The binder covers a patch of β-strands and adjoining loops, where exposed aromatic side chains lie among charged ones. This surface belongs to a YdhG-like domain-containing protein from an unclassified member of the Microbacteriaceae.

Target sequence: MPKPTPESVDAYLAGLDAPHRELMSAILDFALTEFPGTTTTIAWKKPHVKLGSEYVLGLEALTHHLFFHPFSEKIITDFASRLTEYKTGKRSIQIPLGWEFDSELMRDILSARIAQVG

Starting design, a 74-residue helical minibinder: HNLTEKELDMRDAEIALMLIDDKIGQAKAQIAELRRNHGGMSEAEILAKAYDDNGLDSLADAMKTVIRVHRKYN

Structure prediction before any mutation:
Amino acid sequence: MPKPTPESVDAYLAGLDAPHRELMSAILDFALTEFPGTTTTIAWKKPHVKLGSEYVLGLEALTHHLFFHPFSEKIITDFASRLTEYKTGKRSIQIPLGWEFDSELMRDILSARIAQVG
Amino acid sequence: HNLTEKELDMRDAEIALMLIDDKIGQAKAQIAELRRNHGGMSEAEILAKAYDDNGLDSLADAMKTVIRVHRKYN
Repeated sequence: MPKPTPESVDAYLAGLDAPHRELMSAILDFALTEFPGTTTTIAWKKPHVKLGSEYVLGLEALTHHLFFHPFSEKIITDFASRLTEYKTGKRSIQIPLGWEFDSELMRDILSARIAQVG
Repeated sequence: HNLTEKELDMRDAEIALMLIDDKIGQAKAQIAELRRNHGGMSEAEILAKAYDDNGLDSLADAMKTVIRVHRKYN
């Protein structure tokens, strides 16, 4: 069944259980703090980080993890040696709910994506 | 830096297509795994689990973006 489109990122987060909400909030807050000029919005029923009109990161709360989507196959391949402990797709990373926040990895991935669109 | 409205719309459509491609890829991989390792599940149960676990609900919205851009310029 199709879910309704959340009115805002805050509304999306409010609908999550605590483990998903806390992890996703931490990632979104990190992105906004470390990369001034970024904003968040809902697109395709889920939160995204944007720089101007460009998509930097998509996030989605799934049953057992977060879907972390930098929209770049090159980023996944370039970071492969640092992603050995993560389950990855072509352009995505599964972030487990018990993830110990790795700020250096997160910063480097987001910086690489911003360089691609900027 | 001064992309036209059409160029911005085309970028949105490309991003939506990437989302579709990636979520389909993840769902197909999970379906294959479930068939291999969970022989007690019916095909309907396997599809339902892959649908829910990969959030395929969002694909319709991504496809609407692609269709909207296509119709706007064609």

All structures and binding outcomes here are computed, and none is measured.

The binder's first helix lies across the target's Trp44, Tyr55, Phe67, His69 and Phe71 and reaches the loop carrying Lys90, Arg91 and Ser92. Its third helix meets Trp44 and Lys45. Each candidate is made from the current lead and compared with it, beginning with the starting design. Mutated residues always belong to the binder, and the partners they contact belong to the target.

The first candidate is Ile15→Ser + Asp61→Arg. Ile15 rests against Trp44, Tyr55 and Phe71, while Asp61 lies on Trp44 and forms a salt bridge with Lys45. Predicted binding is about the same, and the lead stays. Serine keeps the same aromatic neighbors, and arginine gives up the salt bridge but hydrogen-bonds to Thr5. Gains and losses may offset each other.

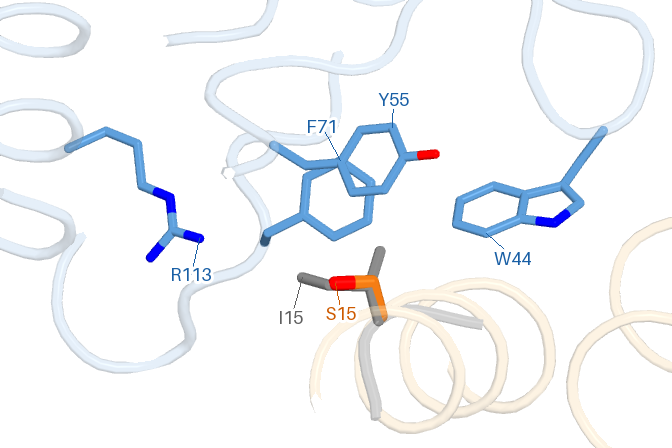
Ile15→Ser beside Trp44, Tyr55 and Phe71, with the old side chain gray, the new one orange and target residues blue. Dashes in these pictures mark polar contacts in a single prediction; only those that persist from model to model count as bonds in the text.

Asp21→Ala removes a carboxylate that pairs with Lys90 and Arg91. Modelled engagement is comparable to that of the lead, which is retained. Alanine makes no lasting contact, so these salt bridges seem to add little, as is common when water competes for the charges.

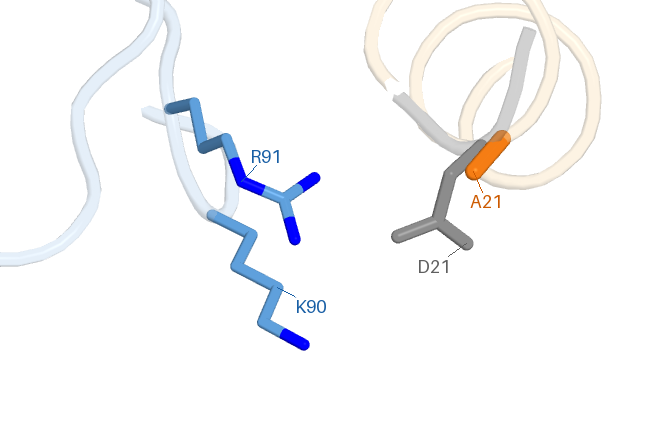
Asp21→Ala near the target's Lys90 and Arg91.

Met18→Trp + Asp61→Gln changes the methionine lying against Phe71 and Arg91 along with the partner of Lys45. The model expects binding to fall, and the pair is dropped. Both new residues keep their neighbors, but glutamine cannot form the salt bridge. Either the bulkier ring or the missing charge could be responsible.

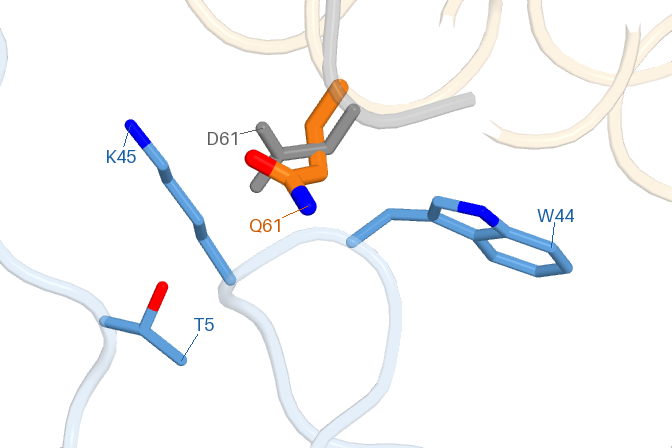
Asp61→Gln with the target's Thr5, Trp44 and Lys45.

Met18→Gln alters that same contact with Phe71 and Arg91 on its own. This pushes predicted binding downward, so methionine stays. Glutamine still reaches Arg91 but loses Phe71. Although similar in length, its polar amide is probably a poorer partner for the ring than methionine's thioether.

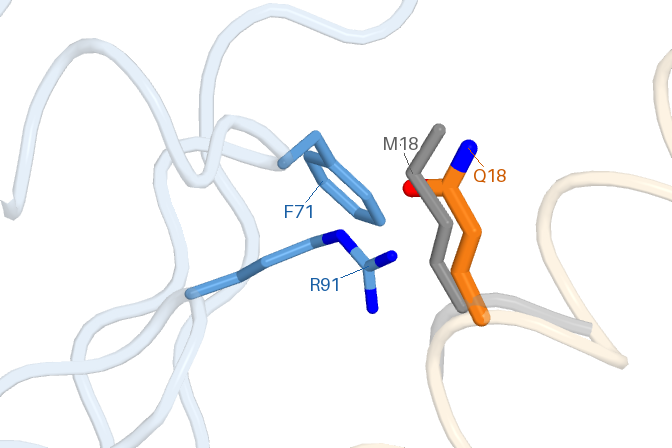
Met18→Gln beside the target's Phe71 and Arg91.

Asp57→Trp enlarges a third-helix residue that only grazes Lys3. Computed binding is essentially unchanged, and the mutation is not kept. Tryptophan does settle against Lys3, but contact with a likely mobile chain end may be worth little.

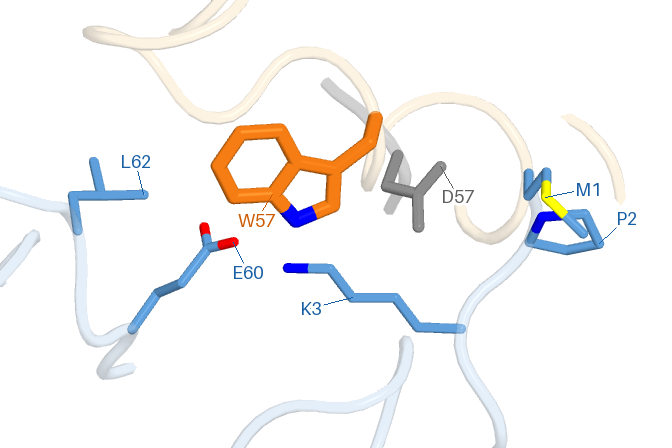
Asp57→Trp near the target's Met1, Pro2 and Lys3.

Asp22→Glu lengthens a side chain that lies against Arg91 and forms a salt bridge with it. Predicted engagement improves, and this candidate becomes the current lead. Glutamate keeps the bridge and hydrogen-bonds to the backbone of Lys90, Arg91 and Ser92, with a further bond to Ser92. It also fits against Phe67, His69 and Gly89. The extra methylene apparently carries the carboxylate into the loop, where backbone NH groups can hold it.

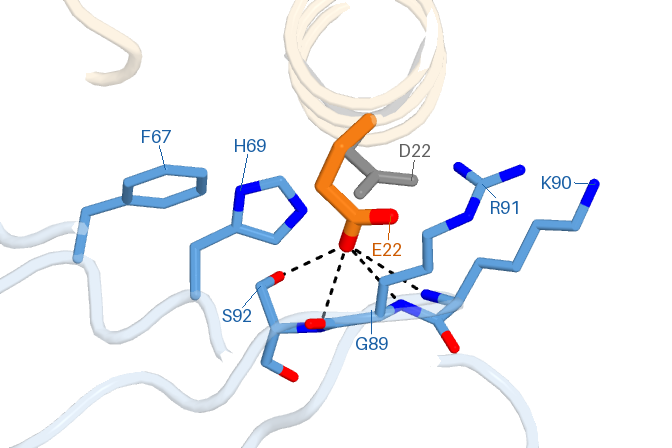
Asp22→Glu with the target's Phe67, His69 and the loop from Gly89 to Ser92.

Gln26→Trp, one helical turn along, replaces a residue that hydrogen-bonds to Ser92. The model expects binding to rise, and the new lead carries both Glu22 and Trp26. Tryptophan preserves the bond to Ser92 while spreading over Lys87, Thr88, Gly89 and Gln94. A broad ring plausibly suits the flat surface that glycine exposes, without sacrificing a hydrogen-bond donor.

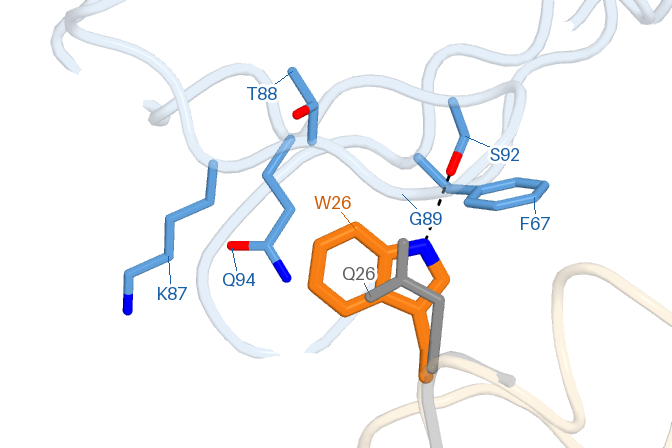
Gln26→Trp with the target's Lys87, Thr88, Gly89, Ser92 and Gln94.

Asp57→Glu extends an acid that now sits near the like charge of the target's Glu60. Predicted binding hardly moves, so Asp57 remains. Glutamate merely brushes Pro2, and any relief of repulsion seems too small to matter.

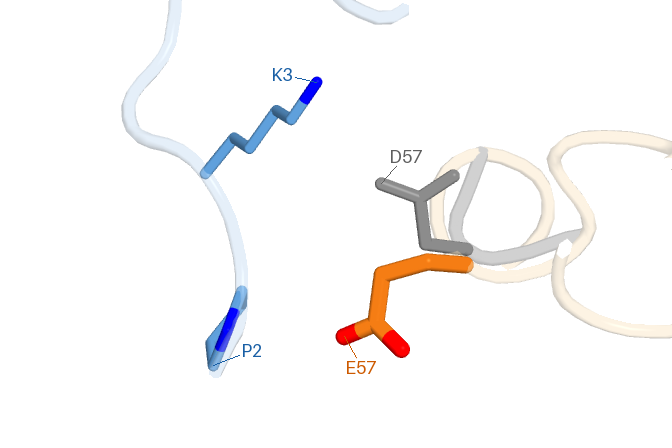
Asp57→Glu near the target's Pro2 and Lys3.

Arg11→Leu + Ser58→Phe replaces the salt-bridge partner of Glu54 and a hydroxyl bonded to Lys46. Computed binding is reduced, and neither mutation is carried forward. Leucine touches Glu54 without pairing with it, phenylalanine finds no stable partner, and the binder's Asp61 loses its packing against Trp44 and Lys45. Nonpolar groups probably serve these charged sites poorly, though the loss cannot be assigned to either mutation.

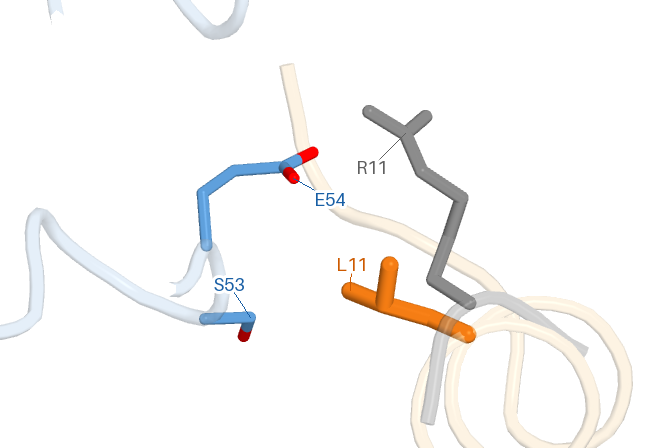
Arg11→Leu beside the target's Ser53 and Glu54.

Glu22→Arg reverses the charge of the residue bonded to the loop from Lys90 to Ser92. Modelled engagement is far below that of the lead, and glutamate stays. The binder cannot be placed reliably, so the new contacts are unknown. Arginine would presumably be repelled by Lys90 and Arg91, and it cannot accept hydrogen bonds from backbone NH groups.

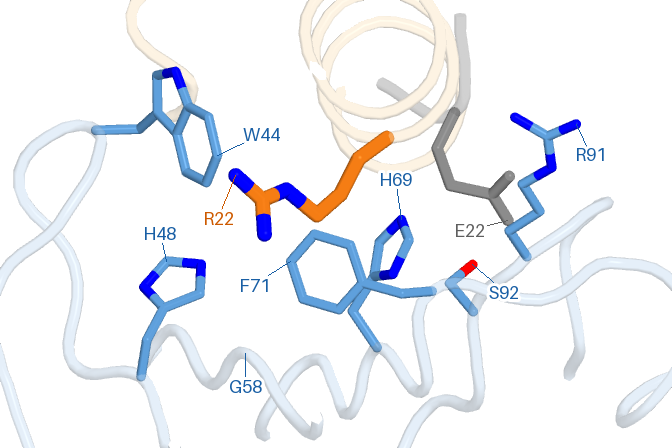
Glu22→Arg with the target's His69, Phe71, Arg91 and Ser92.

Ala60→Tyr puts a ring at a position with no persistent target contact. The model expects binding to hold, and the lead is unchanged. Tyrosine reaches Pro2, but covering the target's amino terminus again seems to earn little.

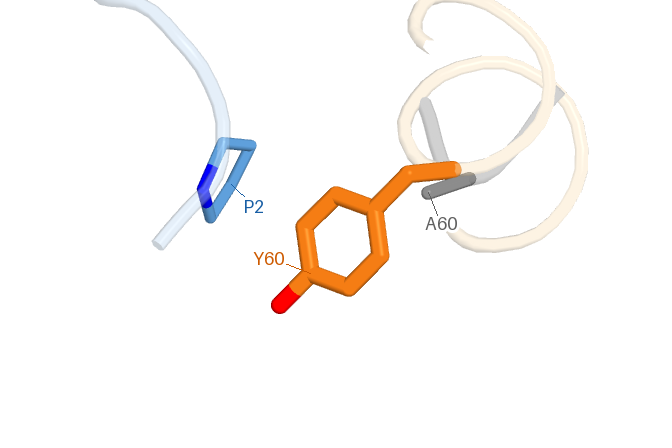
Ala60→Tyr near the target's Pro2.

Leu19→Tyr + Asp57→Glu changes a leucine nestled against Trp44, Phe67 and His69, together with the acid near Glu60. The pair leaves predicted binding about level and is set aside. Tyrosine keeps those neighbors and hydrogen-bonds to Glu60, while glutamate skims the amino terminus. The site appears to accept a ring, perhaps because the new bond only repays the cost of taking the hydroxyl out of water.

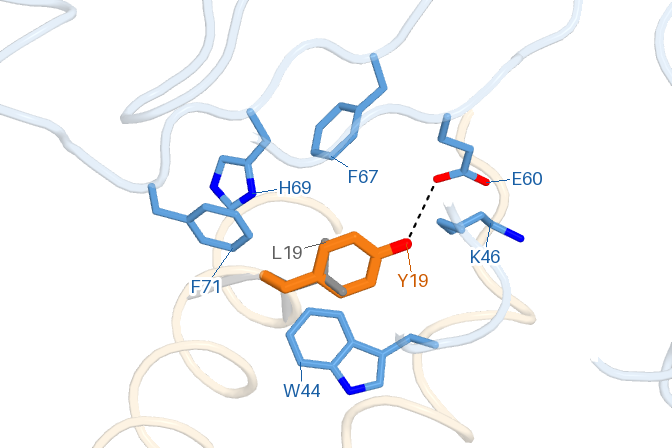
Leu19→Tyr among the target's Trp44, Glu60, Phe67 and His69.

Asp12→Glu + Ala62→Tyr enlarges an aspartate that scarcely reaches Trp44 and Tyr55 and an alanine resting on Trp44. Computed binding improves, and both mutations join the current lead. Glu12 lies against both rings and hydrogen-bonds to Tyr55, while Tyr62 offers Trp44 a larger side chain. Elsewhere, the binder's Leu19 gains contact with Phe71 and its Asp57 pairs with Lys3. Fuller enclosure of Trp44 is a plausible explanation, but neither mutation is tested alone.

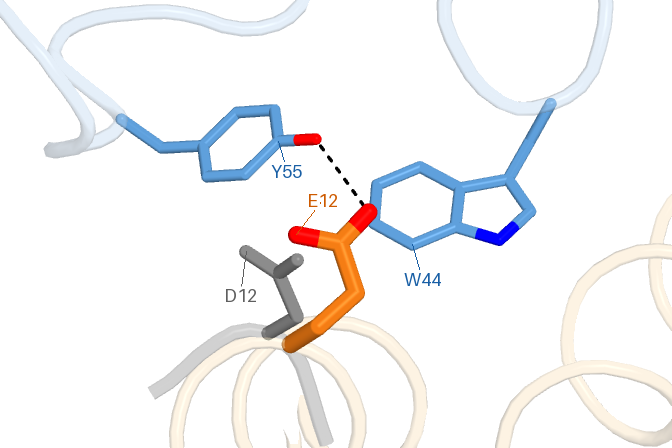
Asp12→Glu beside the target's Trp44 and Tyr55.

His1→Asn changes the binder's first residue, which has no regular partner. Predicted engagement is comparable to the lead's, so histidine remains. Asparagine comes just within reach of Glu54, probably too loosely to count.

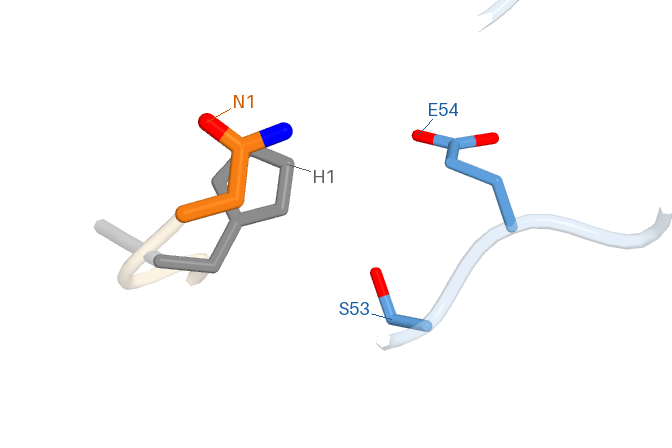
His1→Asn near the target's Ser53 and Glu54.

Asp57→Glu returns in a lead where the aspartate forms a salt bridge with Lys3. The model expects binding to stay level, and the mutation is not adopted. Glutamate loses the bridge and only grazes Met1, Pro2 and Lys3, which suggests that this ion pair is dispensable.

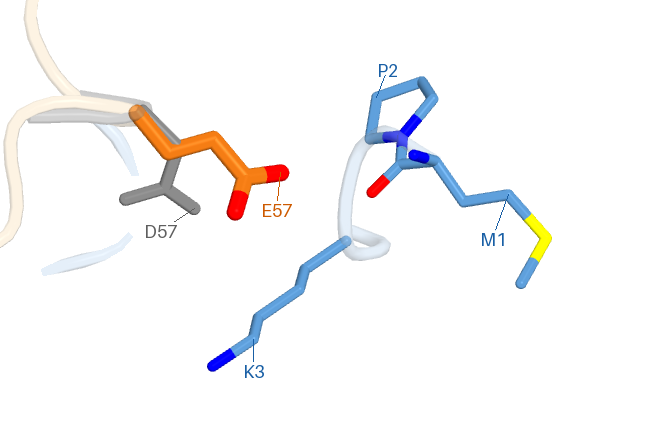
Asp57→Glu near the target's Met1, Pro2 and Lys3.

Trp26→Asn + Asn54→Val replaces the ring that covers Lys87 to Gly89 and Gln94 and bonds to Ser92, along with a second-helix residue in faint contact with Leu62. Predicted binding is much the same, and the lead stands. Asparagine keeps only the bond to Ser92, valine remains at the fringe of Leu62, and the binder's Ser58 gains a hydrogen bond to Glu60. The contacts do not clearly explain why losing the ring costs so little after its earlier benefit, but tryptophan is not essential in this combination.

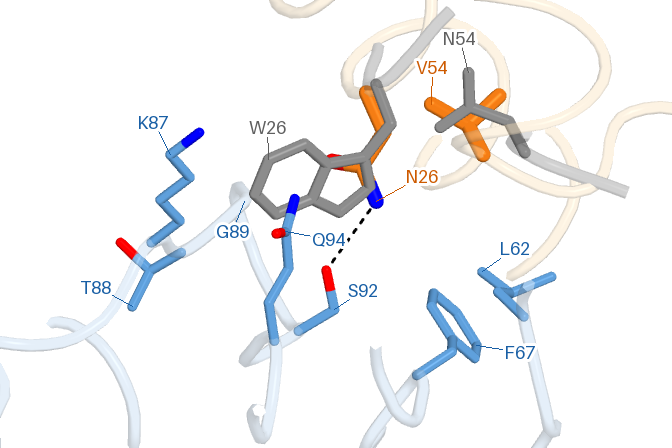
Trp26→Asn + Asn54→Val with the target's Leu62, Lys87 to Gly89, Ser92 and Gln94.

The best design overall carries Asp12→Glu + Asp22→Glu + Gln26→Trp + Ala62→Tyr. It is predicted to bind far better than the starting design, and its interface is modelled with confidence.

Final sequence: HNLTEKELDMREAEIALMLIDEKIGWAKAQIAELRRNHGGMSEAEILAKAYDDNGLDSLADYMKTVIRVHRKYN

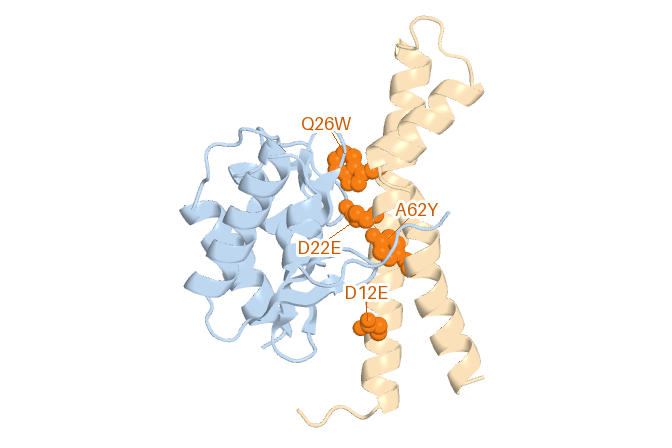
The whole final complex, with the target pale blue, the binder pale orange and side chains that differ from the start as orange spheres.

The predictions favor, most clearly, glutamate at binder position 22, long enough to reach the backbone of the target's Lys90 to Ser92 loop. Aspartate does less well there, and arginine is to be avoided. At position 26 they favor tryptophan over glutamine, although asparagine, which also bonds to Ser92, is tolerated alongside Val54.

Across the target's aromatic patch, the favored design places the binder's Ile15, Met18 and Leu19, with the Glu12 and Tyr62 pair flanking Trp44. Position 18 prefers methionine to polar glutamine, whereas positions 15 and 19 show some latitude in paired mutations. The binder's Arg11 and Ser58, which face the target's Glu54 and Lys46, are best not made nonpolar together. Little is predicted to depend on the salt bridges of binder residues 21 and 57, or to come from adding bulk against the target's amino terminus.